The target is the RNA methyltransferase At5g10620, from Pentapetalae.

Target sequence: MAPSLSASLYTKNSTPCPGRRSKYTGQSVRALPIRILTVGKKRSRGLQLLVDEYIDKLRYYCCVDDIQIRSNPKNARDVRAQIEDEDMDVMGLIRFDDWVVMLDEHGLDIRSDQMADLLGDAGNTGASRLSFCIGGPYGHGQQLRERANISIKLSSMVLNHQIALIVLIEQLYRKLAGKTLGYAAYA

Starting minibinder: MTRDQRIYRRLRRLLESVLRNFPDLSPRTKRGLAETLAEALAEAADDEQLRREGAADFFEMARRAS

Here is the predicted structure of the unmutated complex.
């Protein structure tokens, strides 16, 4: 068998998954590989540096992929066509066995402890990975909305997708590293 | 507390959390974060004095952490 696809699944080393090390809460929590899918414009250099440093620290605890989907800047089409194009790109990156968390301003307003519950519950669902989806300036498309397992907002005061990304990666780090304060730091 | 003050406090707490959790971020990255948060405050808050004072606070926090 000469399986370039199977070799990708069997021998892939481009995003190594370090062993799970965070058990300091006294509970066994299965840390699924995490994908962060962002739709938007190219990030500023400063934001990209922060995200890259955060992702490096997160990778101590689990596999993390940072996937950027361009907000179709070369096609100045109408808003609906842009949403549909972005939606198709996002859906092409989602597998049937993903647990999909859609970040949306109309989603469930969750606290910091509820984020930890979400991470633990996803590990118990039989899903193979956790995919967090942050939409572009016009929001998510219908296919992703129908596919998402849960729709959340990280804070009622999250103002744009750049801040949502910073909040998400900070909260993921706090929960995986066991640095939970027991209340939402952003309320 | 006003809506604008809540926005400022939320962004400030995010900055504090990042700086506390990652004291070894480069000074350039810490400044970049402060810039990003100052821009978010300026876009969201209506109170011009709060926007100026908040931005100055974010940059000072990043500088002290460096």
């Amino acid at each position: 068998m000469a399986p370039s696809l199977s070799a990708s699944l069997y021998t892939k080393n481009s995003t190594p998954c370090p062993g799970r090390r965070s058990k300091y809460t006294g509970q066994s929590v299965r840390a699924l590989p995490i994908r962060i899918l962002t739709v938007g414009k190219k990030r500023s250099r400063g934001l990209q540096l922060l995200v890259d440093e955060y992702i490096d620290k997160l990778r101590y605890y689990c596999c993390v992929d940072d996937i950027q989907i361009r907000s179709n800047p070369k096609n100045a089409r109408d808003v609906r066509a842009q949403i549909e194009d972005e939606d198709m790109d996002v859906m092409g990156l989602i597998r049937f066995d993903d647990w999909v968390v859609m970040l949306d301003e109309h989603g469930l307003d969750i606290r910091s402890d509820q984020m930890a519950d979400l991470l633990g519950d996803a590990g118990n669902t039989g899903a193979s990975r956790l995919s967090f989806c942050i939409g572009g300036p016009y929001g998510h498309g219908q296919q992703l909305r129908e596919r998402a397992n849960i729709s959340i907002k990280l804070s009622s005061m999250v103002l744009n997708h750049q801040i949502a990304l910073i909040v998400l990666i900070e909260q993921l780090y706090r929960k995986l590293a066991g640095k939970t304060l027991g209340y939402a730091a952003y309320a | 507390m006003t809506r604008d003050q809540r926005i400022y406090r939320r962004l400030r707490r995010l900055l504090e959390s990042v700086l506390r959790n990652f004291p070894d971020l480069s000074p350039r990255t810490k400044r970049g974060l402060a810039e990003t948060l100052a821009e978010a405050l300026a876009e969201a808050a209506d109170d011009e004095q709060l926007r100026r004072e908040g931005a100055a606070d974010f940059f000072e926090m990043a500088r002290r952490a460096s």

All structures and binding outcomes here come from computational prediction, and none has been measured.

## Variant 1: I7V and V18A

In the binder's first helix, I7 rests on the target's M157, and V18 on its Y54 and E170. Shortening both with I7V and V18A ranks lower than the starting design, which remains the reference, the best design so far. V7 only grazes M157 and A18 only grazes Y54, while binder L14 loses target I166. The smaller side chains probably leave the interface underfilled.

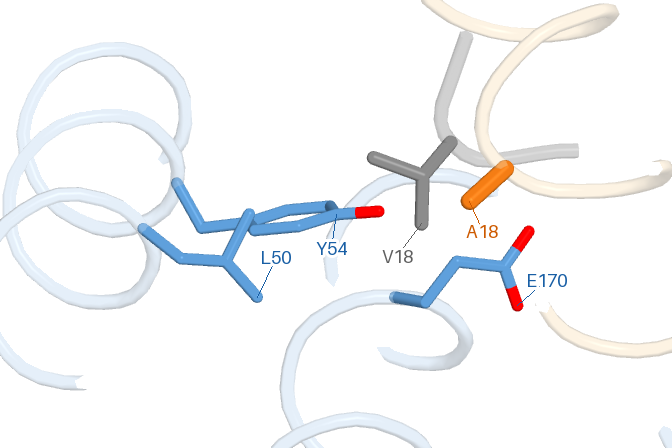
V18A near target L50, Y54 and E170, with the old side chain gray, the new one orange and target residues blue. In every panel, a dashed line is a polar contact in that particular model; a bond that most other predictions lack is treated as absent in the text.

## Variant 2: F22Y

F22, in the loop after that helix, lies against target Y54, K57 and Y173. The swap F22Y is predicted to impair binding. Tyrosine keeps only Y54, and binder S17 and N21 lose their hydrogen bonds to target E170. Accommodating a hydroxyl on the rigid ring may displace this end of the helix.

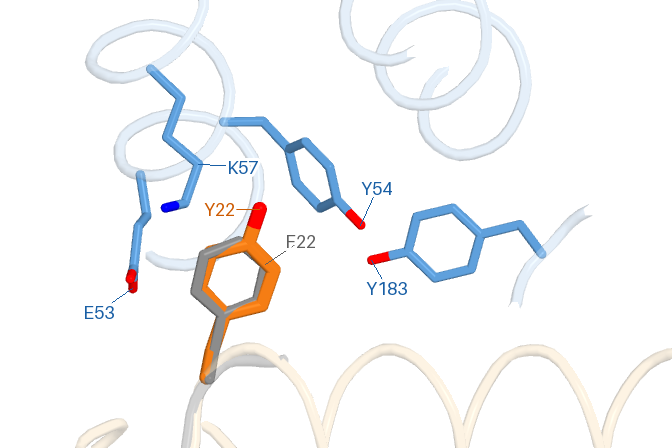
F22Y with target E53, Y54, K57 and Y183, the old binder laid onto the new pose.

## Variant 3: R10N, L14A and F22I

R10N replaces a residue touching target M157, L14A one touching I166 and V167, and F22I the loop's aromatic ring. The combination is inferior by the score. N10 and I22 find no steady partner, and A14 just brushes target I163. The binder shifts, its second helix gaining target L47 and S44 but losing I163 and N160. Lost packing is a plausible cause, though no single swap can be blamed.

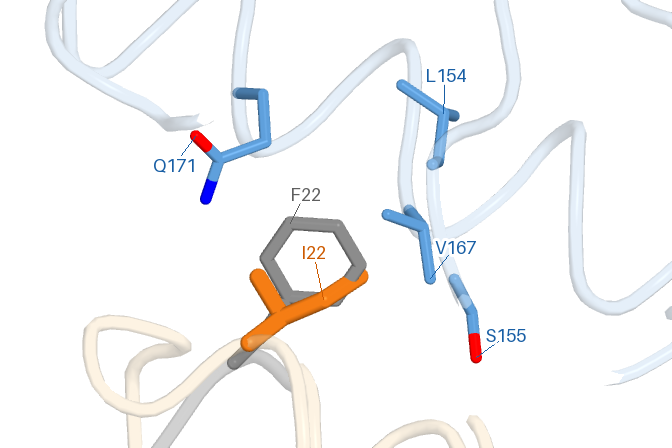
F22I with target L154, S155, V167 and Q171, the old binder laid onto the new pose.

## Variant 4: L33W

L33, in the binder's second helix, nestles against target L50 and I166. With L33W, the design ranks far lower. The prediction no longer places the binder reliably, so the new contacts are unknown. Tryptophan may simply be too large for this hydrophobic spot.

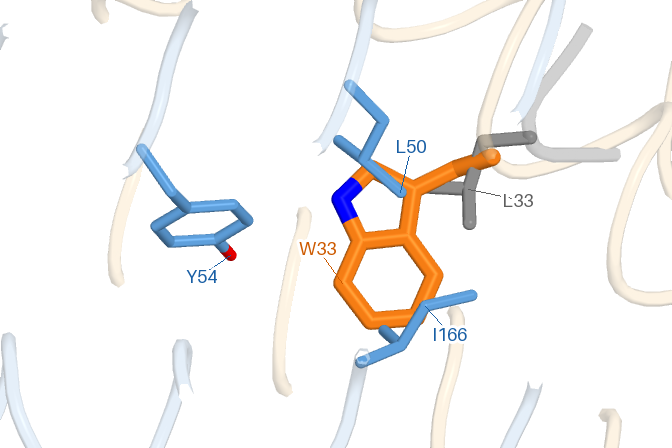
L33W with target L50, Y54 and I166.

## Variant 5: R3I

Near the binder's N-terminus, R3 makes only glancing contact with target M157. R3I is predicted to impair binding severely, and no trustworthy bound arrangement emerges. The arginine's marginal contact does not explain so large a drop.

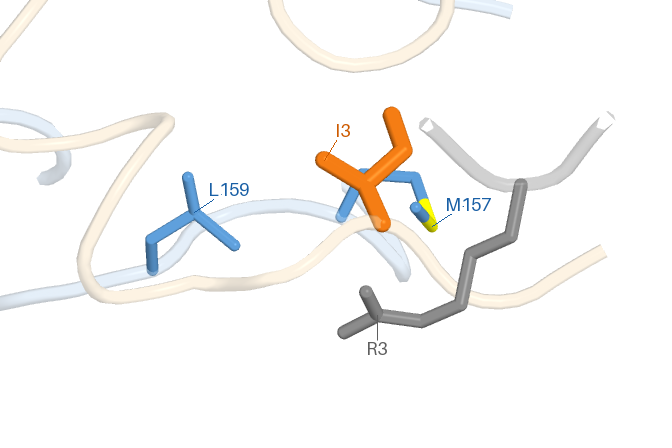
R3I with target M157 and L159, the variant laid onto the earlier design's pose.

## Variant 6: S17T, S26A and R31F

Binder S17 hydrogen-bonds to target E170, S26 in the loop grazes E53, and R31 in the second helix has no regular partner. Together, S17T, S26A and R31F rank about level with the reference and are not kept. T17 leans against E170 without the hydrogen bond, while A26 and F31 make no lasting contact. Packing may compensate for the lost bond.

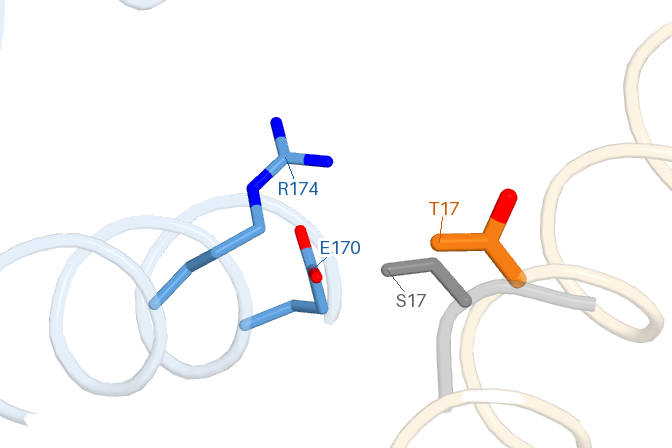
S17T with target E170 and R174.

## Variant 7: V18W and L25H

V18W enlarges the valine beside target Y54 and E170, and L25H replaces a loop leucine touching target L50 and E53. This pair ranks lower. W18 reaches L50 and Y54, but H25 retains only E53. Binder N21, R28 and T29 lose contacts with target E170, L49 and L50, respectively. The large ring may crowd its neighbors, or histidine may cover L50 less well than leucine.

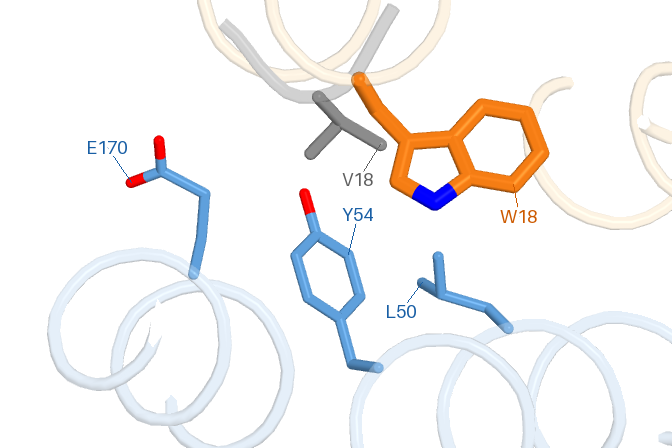
V18W with target L50, Y54 and E170.

## Variant 8: R10F and N21D

In the first helix, R10 touches target M157 and N21 hydrogen-bonds to target E170. R10F with N21D is predicted to improve binding, and this variant becomes the reference.

F10 spreads across target S155, M157, L159, V167 and Y186, a mostly hydrophobic patch that should suit an aromatic ring. D21 touches target Y173 and forms a salt bridge with R174, which also gains a hydrogen bond from binder S17. These gains apparently outweigh the like charges now close together, binder D21 near target E170 and binder R20 near target R174. Either swap could be responsible.

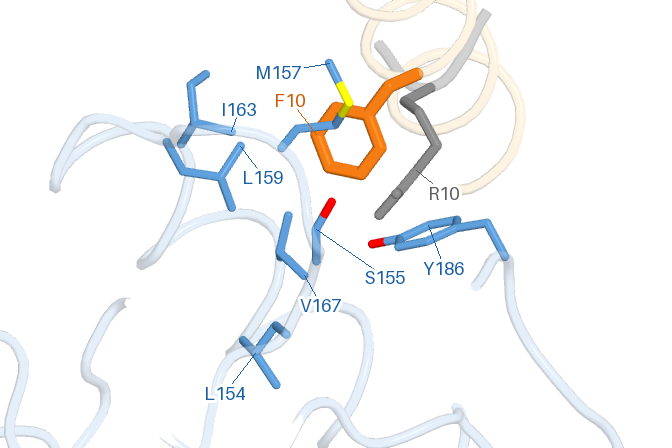
R10F among target L154, S155, M157, L159, I163, V167 and Y186.

## Variant 9: R3E, V18P and E43N

Binder R3 skims target M157, V18 sits against Y54, and E43 in the second helix hydrogen-bonds to N160. Combining R3E, V18P and E43N gives a design far inferior by the score. E3 still skims M157, P18 hardly reaches Y54, and N43 loses N160. Binder F10 also slips off target S155. Proline tends to disrupt helices, making it one suspect, but position 3 has already proved sensitive.

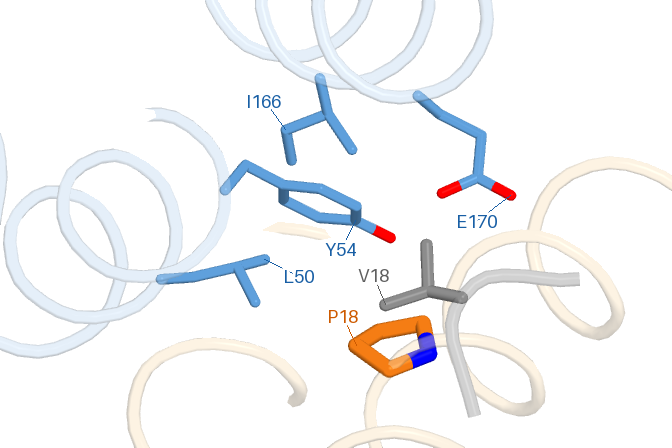
V18P with target L50, Y54, I166 and E170.

## Variant 10: R3E and L25W

R3E reverses the charge beside target M157, while L25W enlarges a loop residue that now touches target E53. The variant ranks far below the reference. W25 covers target L50, E53 and Y54, although binder T29 loses target L49, and E3 remains peripheral. These contacts do not account for the drop. R3E is shared with variant 9, so it may contribute to both results.

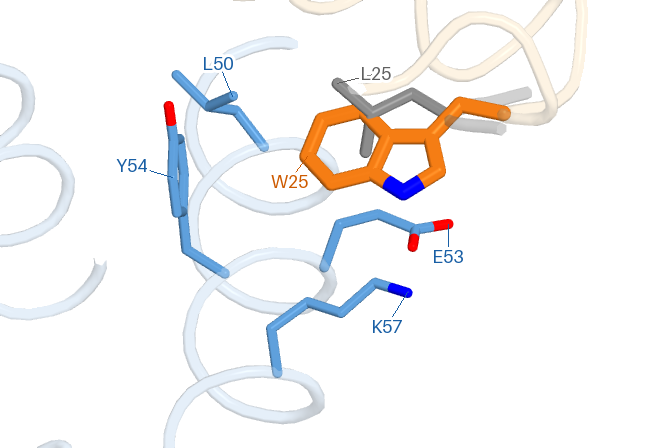
L25W with target L50, E53, Y54 and K57.

## Variant 11: S17T, T36V and E43Q

Binder S17 now hydrogen-bonds to target E170 and R174 and touches Y186. In the second helix, T36 lightly brushes target S44, G46, L47, Q162 and I166, and E43 bonds to N160. The set S17T, T36V and E43Q is superior by the score and is carried forward as the reference.

T17 rests against E170 and Y186, V36 settles onto L47, and Q43 only grazes N160. Valine resembles threonine with a methyl in place of the hydroxyl, which should suit a leucine neighbor. That may explain the gain, though T36V is not tested alone.

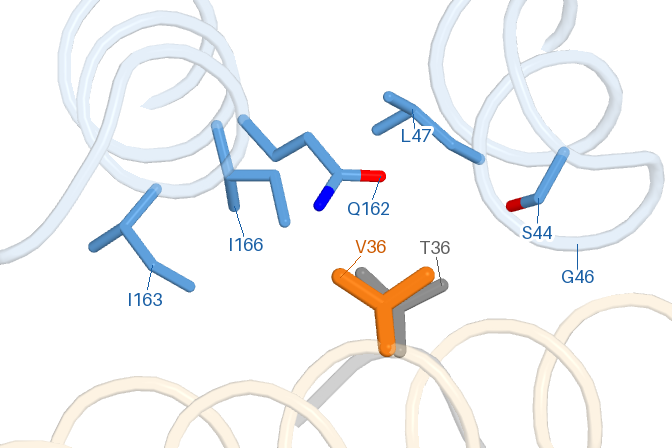
T36V among target S44, G46, L47, Q162, I163 and I166.

## Variant 12: F22R

The binder's F22 still lies against target Y54, K57 and Y173. F22R ranks higher and becomes the new reference. Arginine preserves those contacts and adds a hydrogen bond to the backbone of target E53, while binder L25 regains target L50. Its long, flexible chain probably stands in for the ring while letting the loop settle closer.

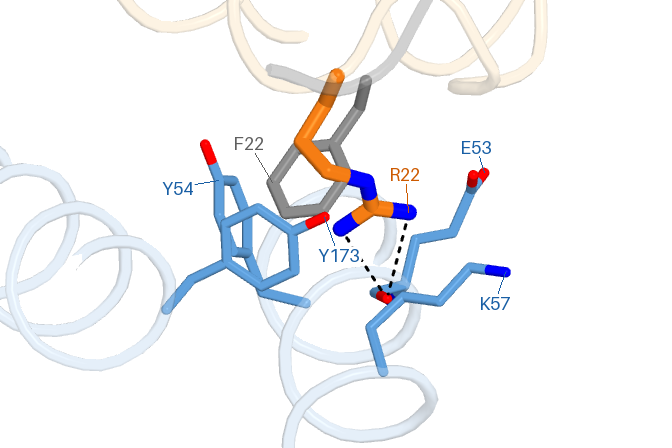
F22R with target E53, Y54, K57 and Y173.

## Variant 13: Q5E, R22V and L50I

Q5E and L50I alter residues in the binder's first and third helices that have no steady target contact. R22V replaces the arginine bonded to target E53. Predicted binding is essentially unchanged, and the reference stays.

E5 and I50 stay out of the interface. V22 loses the hydrogen bond but still touches target Y54, K57 and Y173, and binder D21 comes to rest on target E170. Covering that patch may matter more than the bond itself.

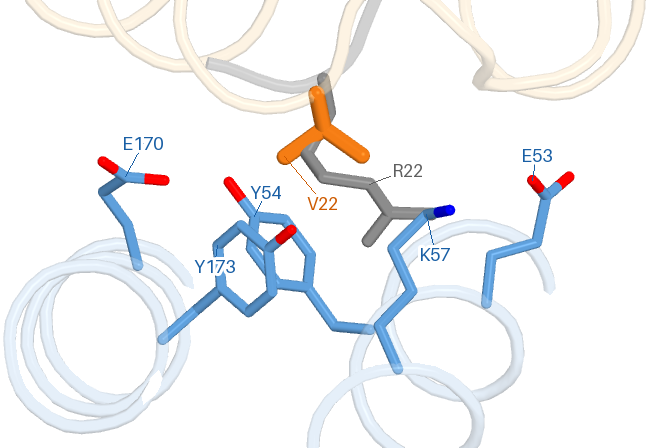
R22V with target E53, Y54, K57, E170 and Y173.

## Variant 14: L14I, D21N and D24W

Binder L14 contacts target I166, V167 and Y186. D21 forms a salt bridge with target R174 while close to E170, and D24 in the loop forms one with K57. With L14I, D21N and D24W, the design roughly ties the reference and is set aside.

I14 keeps only V167, N21 has no steady partner, and binder T17 loses E170 and Y186. However, W24 lies across target E53, Y54, K57 and Y173, and binder R22 trades its bond to E53 for a salt bridge with E170. Gains and losses seem to cancel.

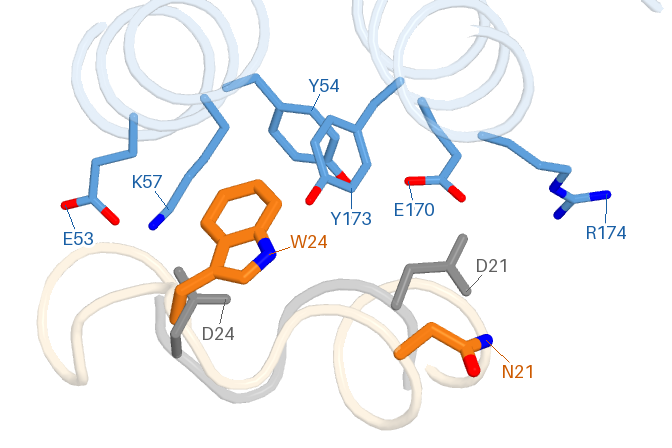
D24W and D21N with target E53, Y54, K57, E170, Y173 and R174.

## Variant 15: V18W

Binder V18 sits against target Y54 in the current reference. V18W on its own is predicted to impair binding sharply. The ring now points toward target I166, V167 and E170. Binder R22 gains bonds to Y54 and E170, but farther away, binder I7 loses target M157 and L159, and F10 loses I163. The bulky ring probably levers the first helix off its hydrophobic seat.

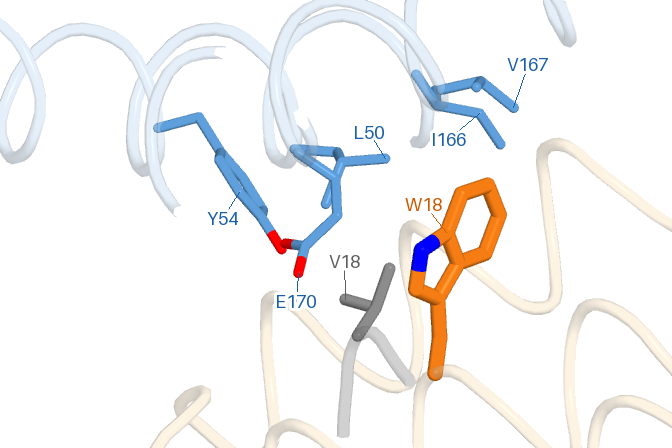
V18W with target L50, Y54, I166, V167 and E170.

## Variant 16: T17S and S26A

Binder T17 touches target E170 and Y186, and S26 hydrogen-bonds to target E53 through both backbone and side chain. T17S plus S26A is about equal by the score, so neither is adopted. S17 bonds to E170 and keeps Y186, while A26 retains the backbone bond. As in variant 6, serine and threonine look interchangeable at 17, and the hydroxyl at 26 looks dispensable.

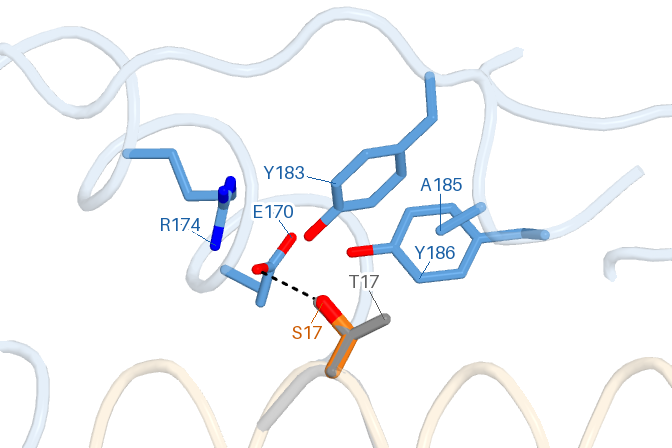
T17S with target E170, R174, Y183, A185 and Y186.

## Variant 17: D21Y and L25Y

D21Y replaces the aspartate paired with target R174, and L25Y the leucine against target L50 and E53. The result ranks much lower, with the binder's placement too uncertain to read contacts from. Losing the salt bridge alone was tolerated alongside other swaps in variant 14, so the bulk of one or both tyrosines is a likelier cause.

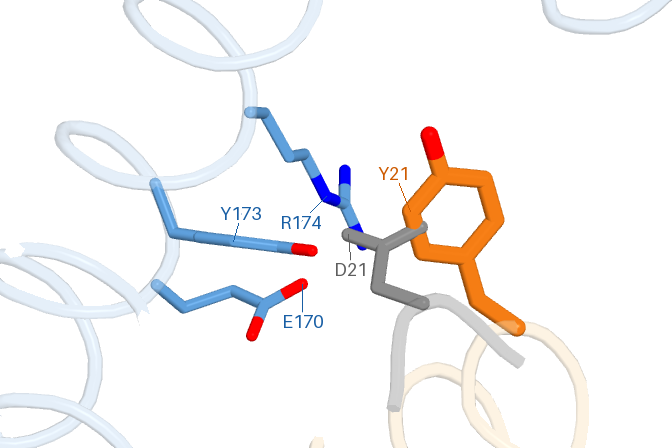
D21Y with target E170, Y173 and R174.

## Variant 18: A44L

A44, in the binder's second helix, touches target L159. A44L leaves the ranking about where it was and is not kept. Leucine finds no stable contact, while binder F10 loses target V158 and L11 loses L159. The extra bulk appears to offer nothing here.

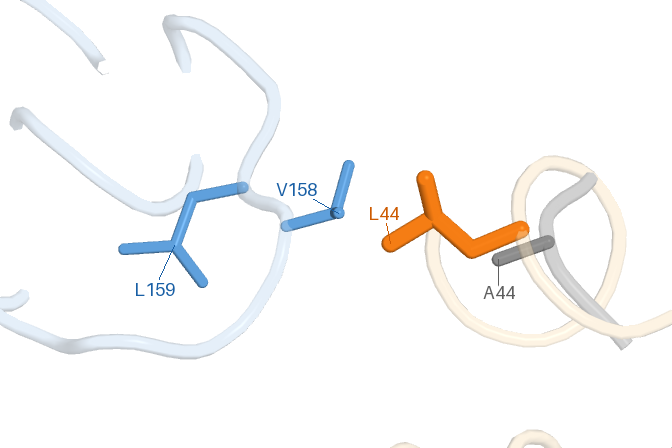
A44L with target V158 and L159.

## The final design

The best design is variant 12, carrying R10F, S17T, N21D, F22R, T36V and E43Q. It ranks far higher than the start, and its interface is predicted with confidence.

Final sequence: MTRDQRIYRFLRRLLETVLRDRPDLSPRTKRGLAEVLAEALAQAADDEQLRREGAADFFEMARRAS

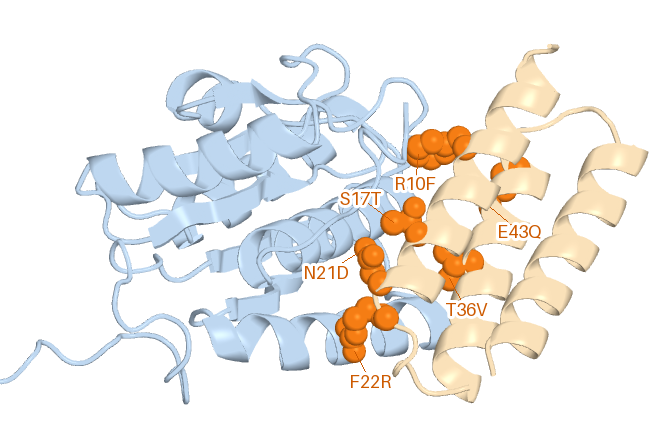
The final complex, with the target pale blue, the binder pale orange and side chains that differ from the start as orange spheres.

## What this target wants

The predictions favor a broad hydrophobic face. Binder I7, F10, L11 and L14 cover the target patch around M157, L159, I163, V167 and Y186, with an aromatic ring at 10 in the best design. From the second helix, they favor modest nonpolar side chains: L33 against target I166, V36 against L47, and A40 and A44 against I163 and L159.

Toward the loop, they favor mixed chemistry. Serine or threonine suits binder position 17 beside target E170, and valine suits 18 beside Y54. Binder D21 and D24 pair with target R174 and K57, though an aromatic at 24 can be accommodated. Position 22 should cover target Y54, K57 and Y173, as arginine or valine does, while binder L25 and T29 cover target L50 and E53.

The predictions disfavor tryptophan at binder positions 18 and 33 and tyrosine at 22. Variants with alanine or proline at 18, or an aromatic ring at 25, also rank lower, though always alongside other swaps. Finally, they favor keeping binder R3: every variant that replaces it ranks far lower, for reasons its contacts do not reveal.